The binder covered a patch of β-strands and adjoining loops on a discoidin domain-containing protein from Pseudomonadota. Valine and methionine side chains gave this surface a hydrophobic middle, with acidic and basic groups around it. The binder was a 78-residue minibinder that presented its own strands and loops to the patch. All structures and binding effects described here, however plausible, were computed and not measured.

The target sequence was: MIIDGDLMFSDKQDVSATGYSSNTVEIHPNLSPAGLDMAVQIVVRSASSEAATLTVELETSSDNTAWAKVAGVAKPSGEAVFSLSLNNVAGLRKYLRLRYVVSGAFNIMSMLVAGSGFSSAARVGNLPARGQE

The starting binder was: MKKYKIYASAKFFNKEFYKELSEKLEKEEYSEEELKELVVSLFKKYGLGTNVIIEPIRDSIYRFREKKGNPIFIERIN

In the starting complex, the binder's Tyr7 lay against target Val43, Arg45 and Ala80, and its Phe73 against Gln41, Val43, Val81 and Met109. Binder Ile57 and Ile61 rested on target methionines. Among the polar contacts, binder Glu75 paired with target Lys12 and Arg45, Arg58 paired with target Asp11, and the Ser9–Ala10 loop hydrogen-bonded to target Glu79. Each mutant of the binder was compared with the baseline, the best design up to that point.

With Tyr7Phe/Lys68Glu/Glu75Tyr, the binder was predicted to bind far worse. No reliable complex emerged, so the new contacts were unknown. Tyr7 had lost its hydroxyl, the charge at 68 was reversed, and the carboxylate that paired with target Lys12 and Arg45 was gone. That last change was a plausible cause, though not a separable one.

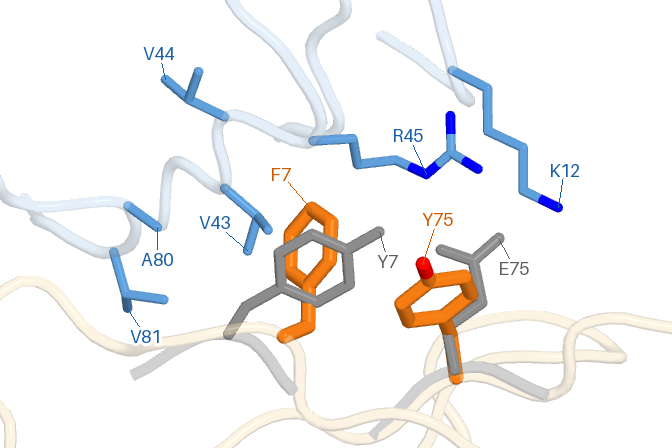
Tyr7Phe and Glu75Tyr are overlaid on the earlier pose near target Lys12, Val43 and Arg45, with old side chains gray, new ones orange and target residues blue. In every panel, a dashed line is a polar contact in that particular model; the discussion ignores those that don't recur across predictions.

The computed affinity of Tyr7Ile/Ala10Met/Ile53Val/Ile61Leu was much lower than the baseline's, and its placement was uncertain. A short, branched isoleucine probably could not cover target Val43 and Arg45 as the flat tyrosine ring had. The mutations at 10 and 61 also altered residues touching the target, at Glu79 and Met109 respectively.

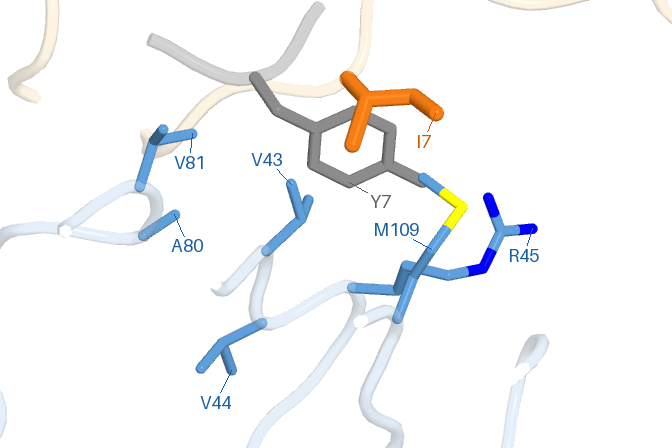
Tyr7Ile is shown beside target Val43, Arg45, Ala80 and Val81.

For Tyr7Phe/Val52Tyr/Glu55Arg/Ile57Leu, the predicted verdict was weaker binding. Phe7 kept target Val43 and Arg45 but lost Ala80, while Leu57 exchanged target Met8 for Met109 and retained Met111. In the shifted pose, binder Lys5 lost its hydrogen bond to the backbone of target Arg45 and sat near that residue's positive charge. Even conservative substitutions could thus accompany an unfavorable rearrangement.

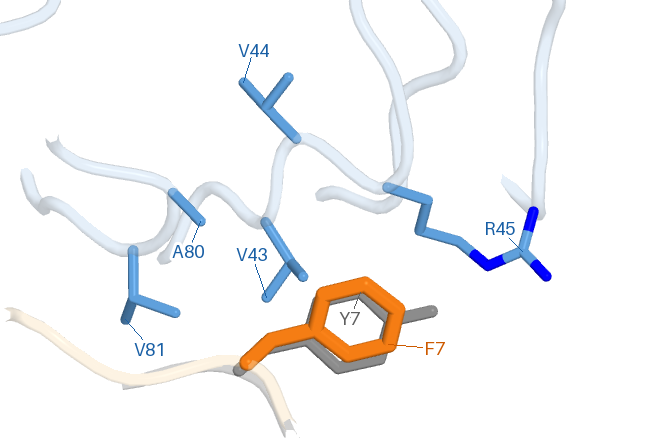
Tyr7Phe is shown beside target Val43, Arg45, Ala80 and Val81.

The model suggested that Ser9Glu/Lys67Ala/Glu75Asp hindered recognition. Ser9 had hydrogen-bonded to target Glu79, whereas Glu9 set a like charge beside it, a probable source of repulsion. The shorter Asp75 still paired with target Lys12 and Arg45. The binder moved and gained contacts elsewhere, but again lost the Lys5 hydrogen bond.

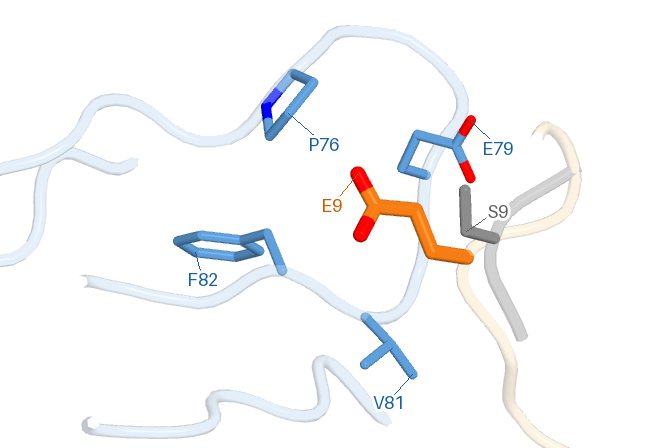
Ser9Glu is shown with target Pro76, Glu79, Val81 and Phe82.

Ile54Phe/Lys67Thr/Pro71His was read as a predicted loss for binding, and it could not be placed with confidence. Ile54 had made no lasting target contact, and Lys67 and Pro71 had only grazed the surface, so the contacts did not explain the result.

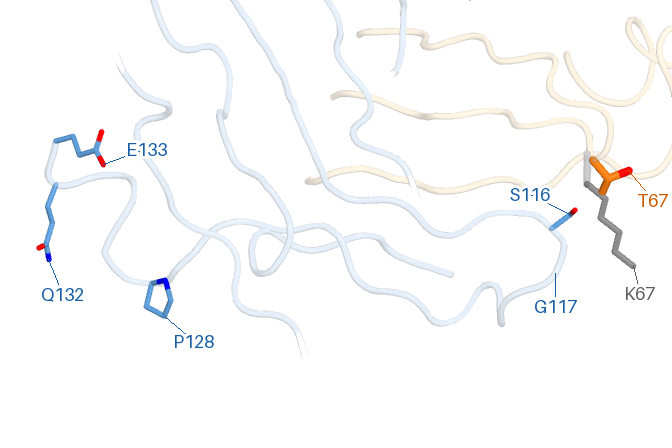
Lys67Thr is shown near target Ser116, Gly117 and Glu133.

With Ala10Gln/Lys11Gln/Ile61Phe in place, the modelled binder held the target better, and this mutant became the baseline. Gln10 preserved the backbone hydrogen bond to target Glu79, and Gln11 added another where lysine had scarcely made contact. Phe61 took over target Met109, which binder Phe73 relinquished as the pose adjusted, and binder Arg63 reached target Val113. Both a closer-fitting loop and the larger ring may have helped.

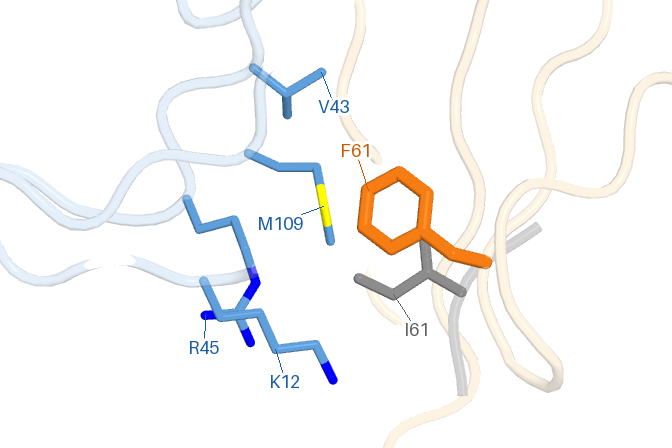
Ile61Phe is shown with target Lys12, Val43, Arg45 and Met109.

When Tyr7Arg/Gln11Met/Arg58Gly was introduced, predicted binding fell sharply and no dependable pose remained. Arginine at 7 would have brought a positive charge to target Arg45 in place of an aromatic ring. Glycine at 58 also removed the salt bridge to target Asp11, and might have loosened its strand.

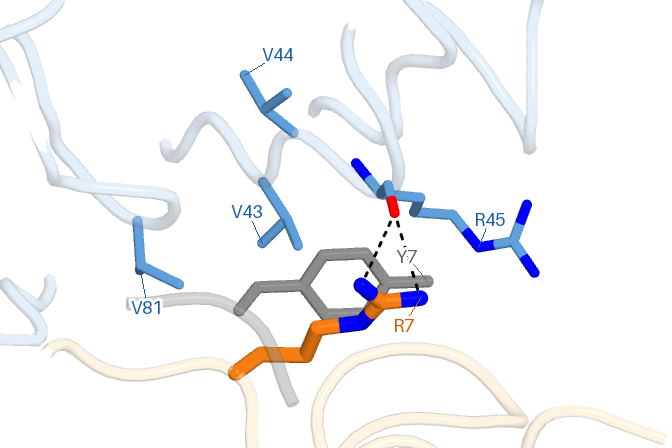
Tyr7Arg is shown beside target Val43, Arg45 and Val81.

Arg65Asn/Glu75Gln appeared to have far lower affinity in the calculation, which found no convincing complex. Arg65 had only brushed the target around Ala114, whereas Glu75 had formed salt bridges with target Lys12 and Arg45. Glutamine has nearly the shape of glutamate without its charge, so lost electrostatic attraction was the readier inference.

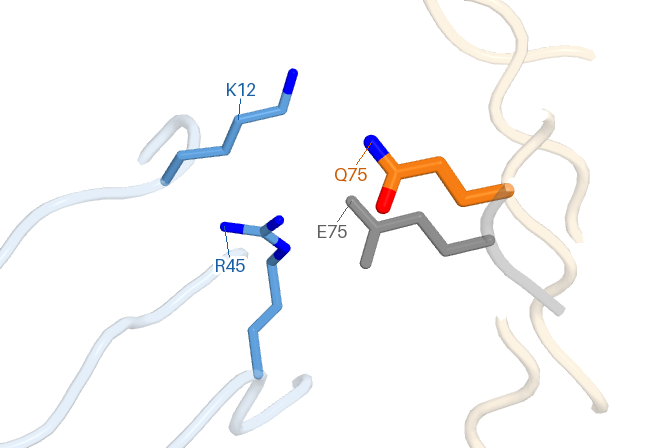
Glu75Gln is shown with target Lys12 and Arg45.

The computed verdict on Ser9His/Ile57Glu was much weaker binding. His9 still hydrogen-bonded to target Glu79, but Glu57 abandoned the contacts that isoleucine had made with target Met8 and Met111. A carboxylate is costly to strip of water and probably suited that nonpolar patch poorly. The pose shifted, and binder Gln11 lost its backbone bond to Glu79.

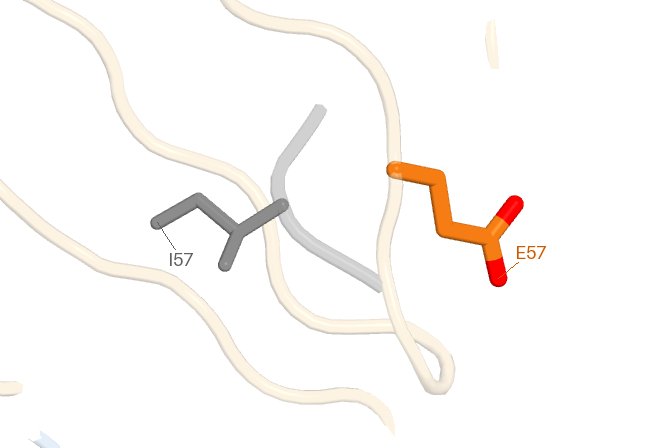
Ile57Glu is shown with the old binder overlaid on the new pose and no target residue near enough to draw.

In the model, Tyr7Lys/Arg65Asn severely hindered recognition and left the binding mode unresolved. A flexible cation had again replaced the ring beside target Arg45. However, Arg65Asn had now appeared in two heavily penalized mutants, so its own contribution could not be dismissed despite arginine's light contact.

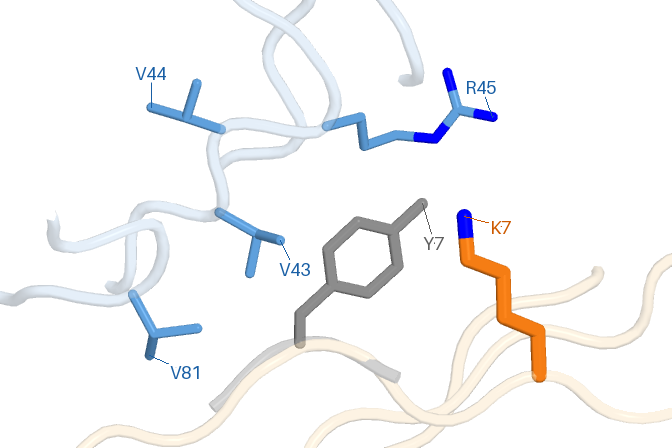
Tyr7Lys is overlaid on the earlier pose beside target Val43, Arg45 and Val81.

Tyr7Trp/Pro71Asn/Phe73Met amounted to a large predicted loss, with no trustworthy structure. Tyr7 and Phe73 had shared target Val43 between them. Enlarging one ring and replacing the other with a flexible chain may have spoiled that fit, even though both positions remained hydrophobic.

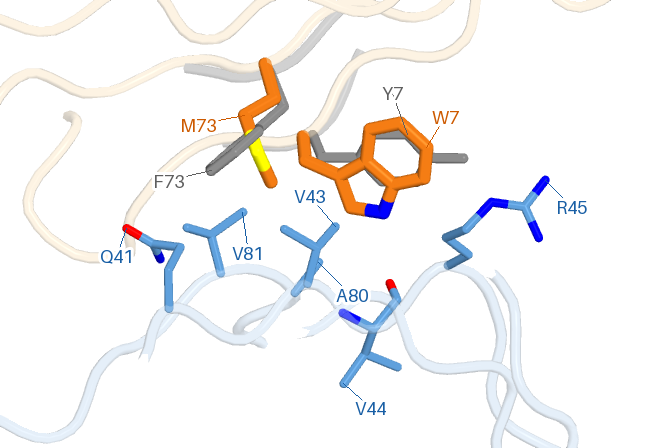
Tyr7Trp and Phe73Met are overlaid on the earlier pose near target Gln41, Val43, Arg45 and Val81.

A binder carrying Glu55Leu/Arg63Tyr/Phe73Asn was expected to bind much worse, and its position could not be established. Small, polar asparagine was presumably a poor cover for target Val43 and Val81, where Phe73 had rested. Arg63, which had hydrogen-bonded to target Gln41 and touched Val113, was replaced at the same time.

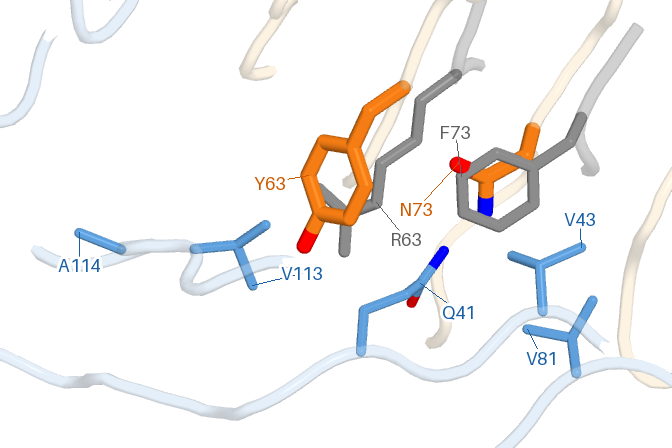
Phe73Asn and Arg63Tyr are shown with target Gln41, Val43, Val81 and Val113.

Making Arg65Glu/Phe73His/Glu75Gln also greatly weakened predicted binding, again without a credible pose. Histidine kept a ring at 73, but a smaller and more polar one facing the target's valines. With the charge at 75 removed and that at 65 reversed, the loss could not be assigned to one position.

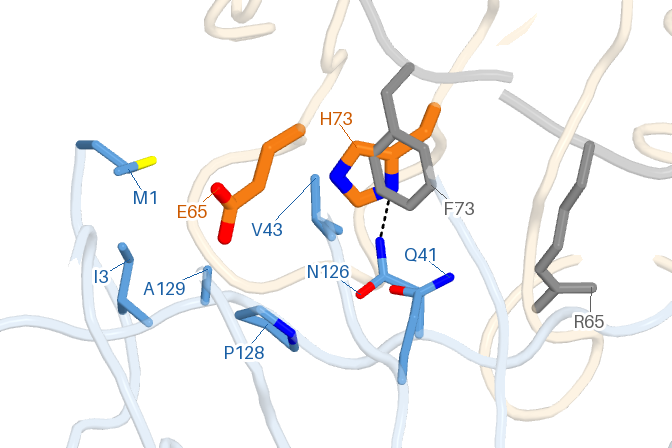
Phe73His and Arg65Glu are shown near target Ile3, Gln41, Val43 and Pro128.

The computed affinity of Ala8Phe/Glu55Tyr/Arg63Met was higher, and it became the baseline. Met63 gave up arginine's hydrogen bond to target Gln41 but lay against both Ile3 and Val113. Tyr55 reached target Met1, while Phe8 made only glancing contact. Wider hydrophobic coverage offered a reasonable explanation. As the binder resettled, Tyr7 regained target Ala80 and Arg65 bonded to the backbone of target Ala114, although Gln11 lost its bond to target Glu79 and Arg58 left target Met8.

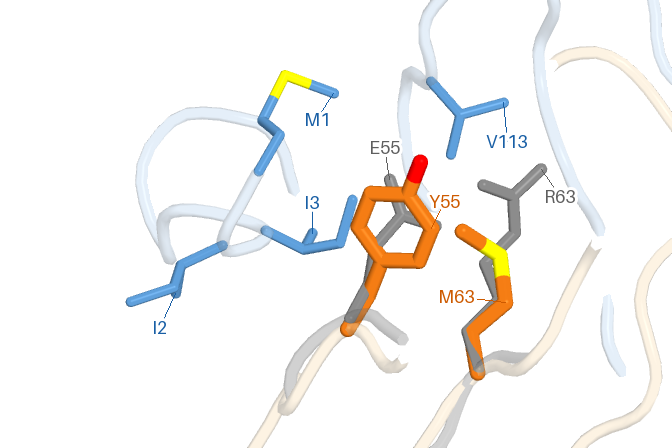
Arg63Met and Glu55Tyr are shown near target Met1, Ile3 and Val113, with the old binder overlaid on the new pose.

For Gln10Arg/Gln11Glu/Ile57Thr, the prediction was far poorer binding. Arg10 kept the backbone bond to target Glu79, which Glu11 only skimmed. Ile57 had covered target Ile3, Met8 and Met111, but the smaller, more polar threonine just grazed Met8, again suggesting a need for hydrophobic bulk there. The recently gained contacts of binder Tyr7 and Arg65 disappeared as the pose moved.

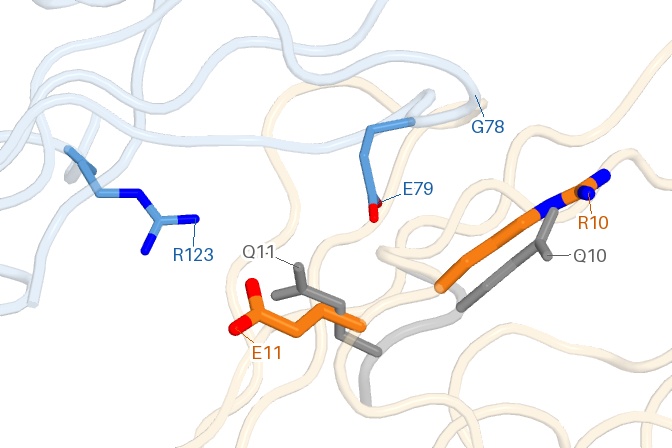
Gln10Arg and Gln11Glu are shown with target Gly78, Glu79 and Arg123.

Modelling indicated that Tyr7Asp/Lys44Tyr/Gly47Leu/Lys68Arg strongly impaired recognition, and it gave no settled complex. Arginine conserved the charge with which Lys68 had paired with target Asp37, and positions 44 and 47 had lain off the interface. Aspartate at 7, although opposite in charge to target Arg45, lacked tyrosine's broad packing surface and was the likeliest cause.

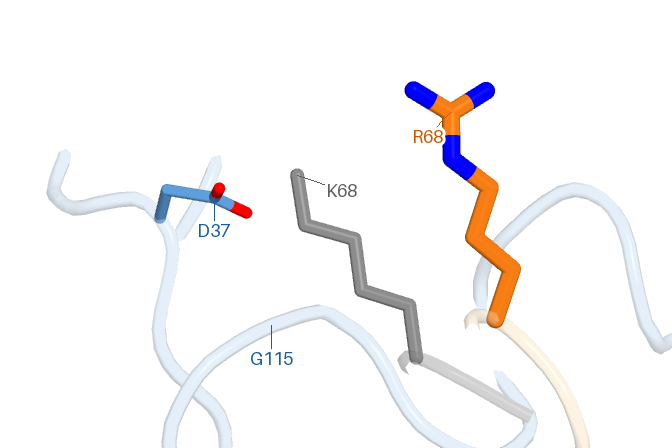
Lys68Arg is overlaid on the earlier pose with target Asp37 and Gly115.

Glu16Asp/Tyr18Val/Ile54Leu/Arg58Asp counted as a predicted gain and was carried forward. Only position 58 touched the target. Arg58 had paired with target Asp11, whereas Asp58 paired with the neighboring Lys12, despite lying near the like charge of Asp11. This mixed-charge edge could evidently offer a partner to either sign. The pose also shifted, letting binder Gln10 hydrogen-bond to the backbone of target Gly78, so the charge reversal could not be given sole credit.

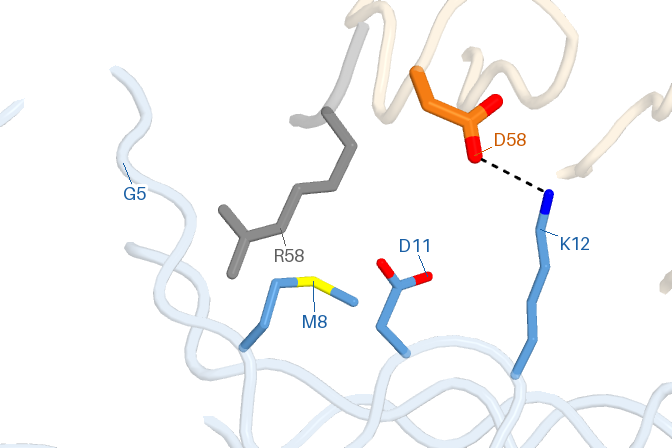
Arg58Asp is shown with target Gly5, Met8, Asp11 and Lys12.

With Tyr46Gln/Lys67Met, the binder was expected to bind better, and both mutations were kept. Position 46 had no persistent target contact before or after, and Met67 lost lysine's contact with target Ala129 and Arg130. The pose changed, but the contacts did not account for the improvement.

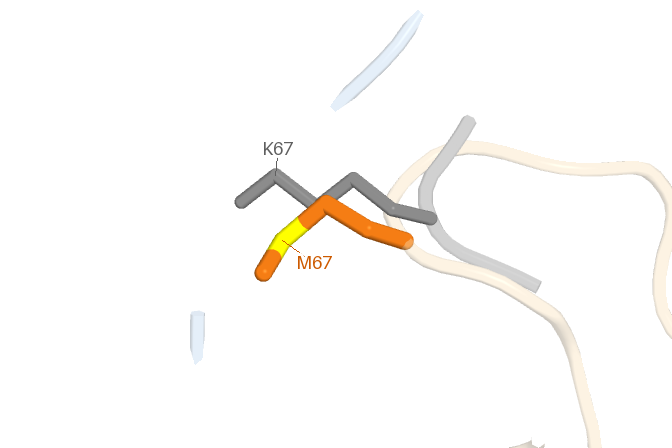
Lys67Met is shown with the old binder overlaid on the new pose and no target residue close enough to draw.

That mutant was the best overall, with a confidently modelled interface and far better predicted binding than the starting design. Its sequence was: MKKYKIYFSQQFFNKDFVKELSEKLEKEEYSEEELKELVVSLFKKQGLGTNVILYPIDDSFYMFREMKGNPIFIERIN

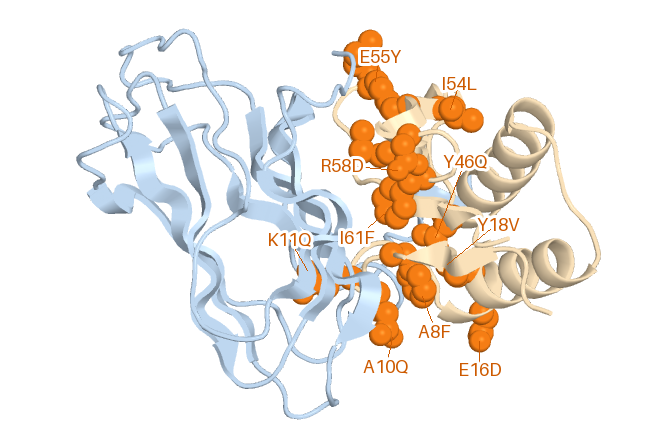
The final complex is shown with the target pale blue, the binder pale orange and side chains that differ from the start as orange spheres.

The predictions favored an aromatic center: binder Tyr7 on target Val43, Arg45 and Ala80, Phe73 on target Gln41, Val43 and Val81, and Phe61 on target Arg45 and Met109. Beside it, they favored nonpolar side chains, with Ile57 on target Ile3, Met8 and Met111, and Met63 on target Ile3 and Val113. Around the rim they favored acids at 75 and 58, facing target Lys12 and, for Glu75, Arg45 as well. They also retained Lys68 opposite target Asp37, a Ser9–Gln10 loop hydrogen-bonded to target Gly78 and Glu79, and bonds from Lys5 and Arg65 to the target backbone.

The predictions argued against replacing Tyr7 or Phe73, neutralizing Glu75, putting a polar residue at 57, or setting an acid at 9 beside target Glu79. Because mutations always came in groups, these preferences were inferences, best supported at positions such as 7, 57, 73 and 75, where several different substitutions pointed the same way.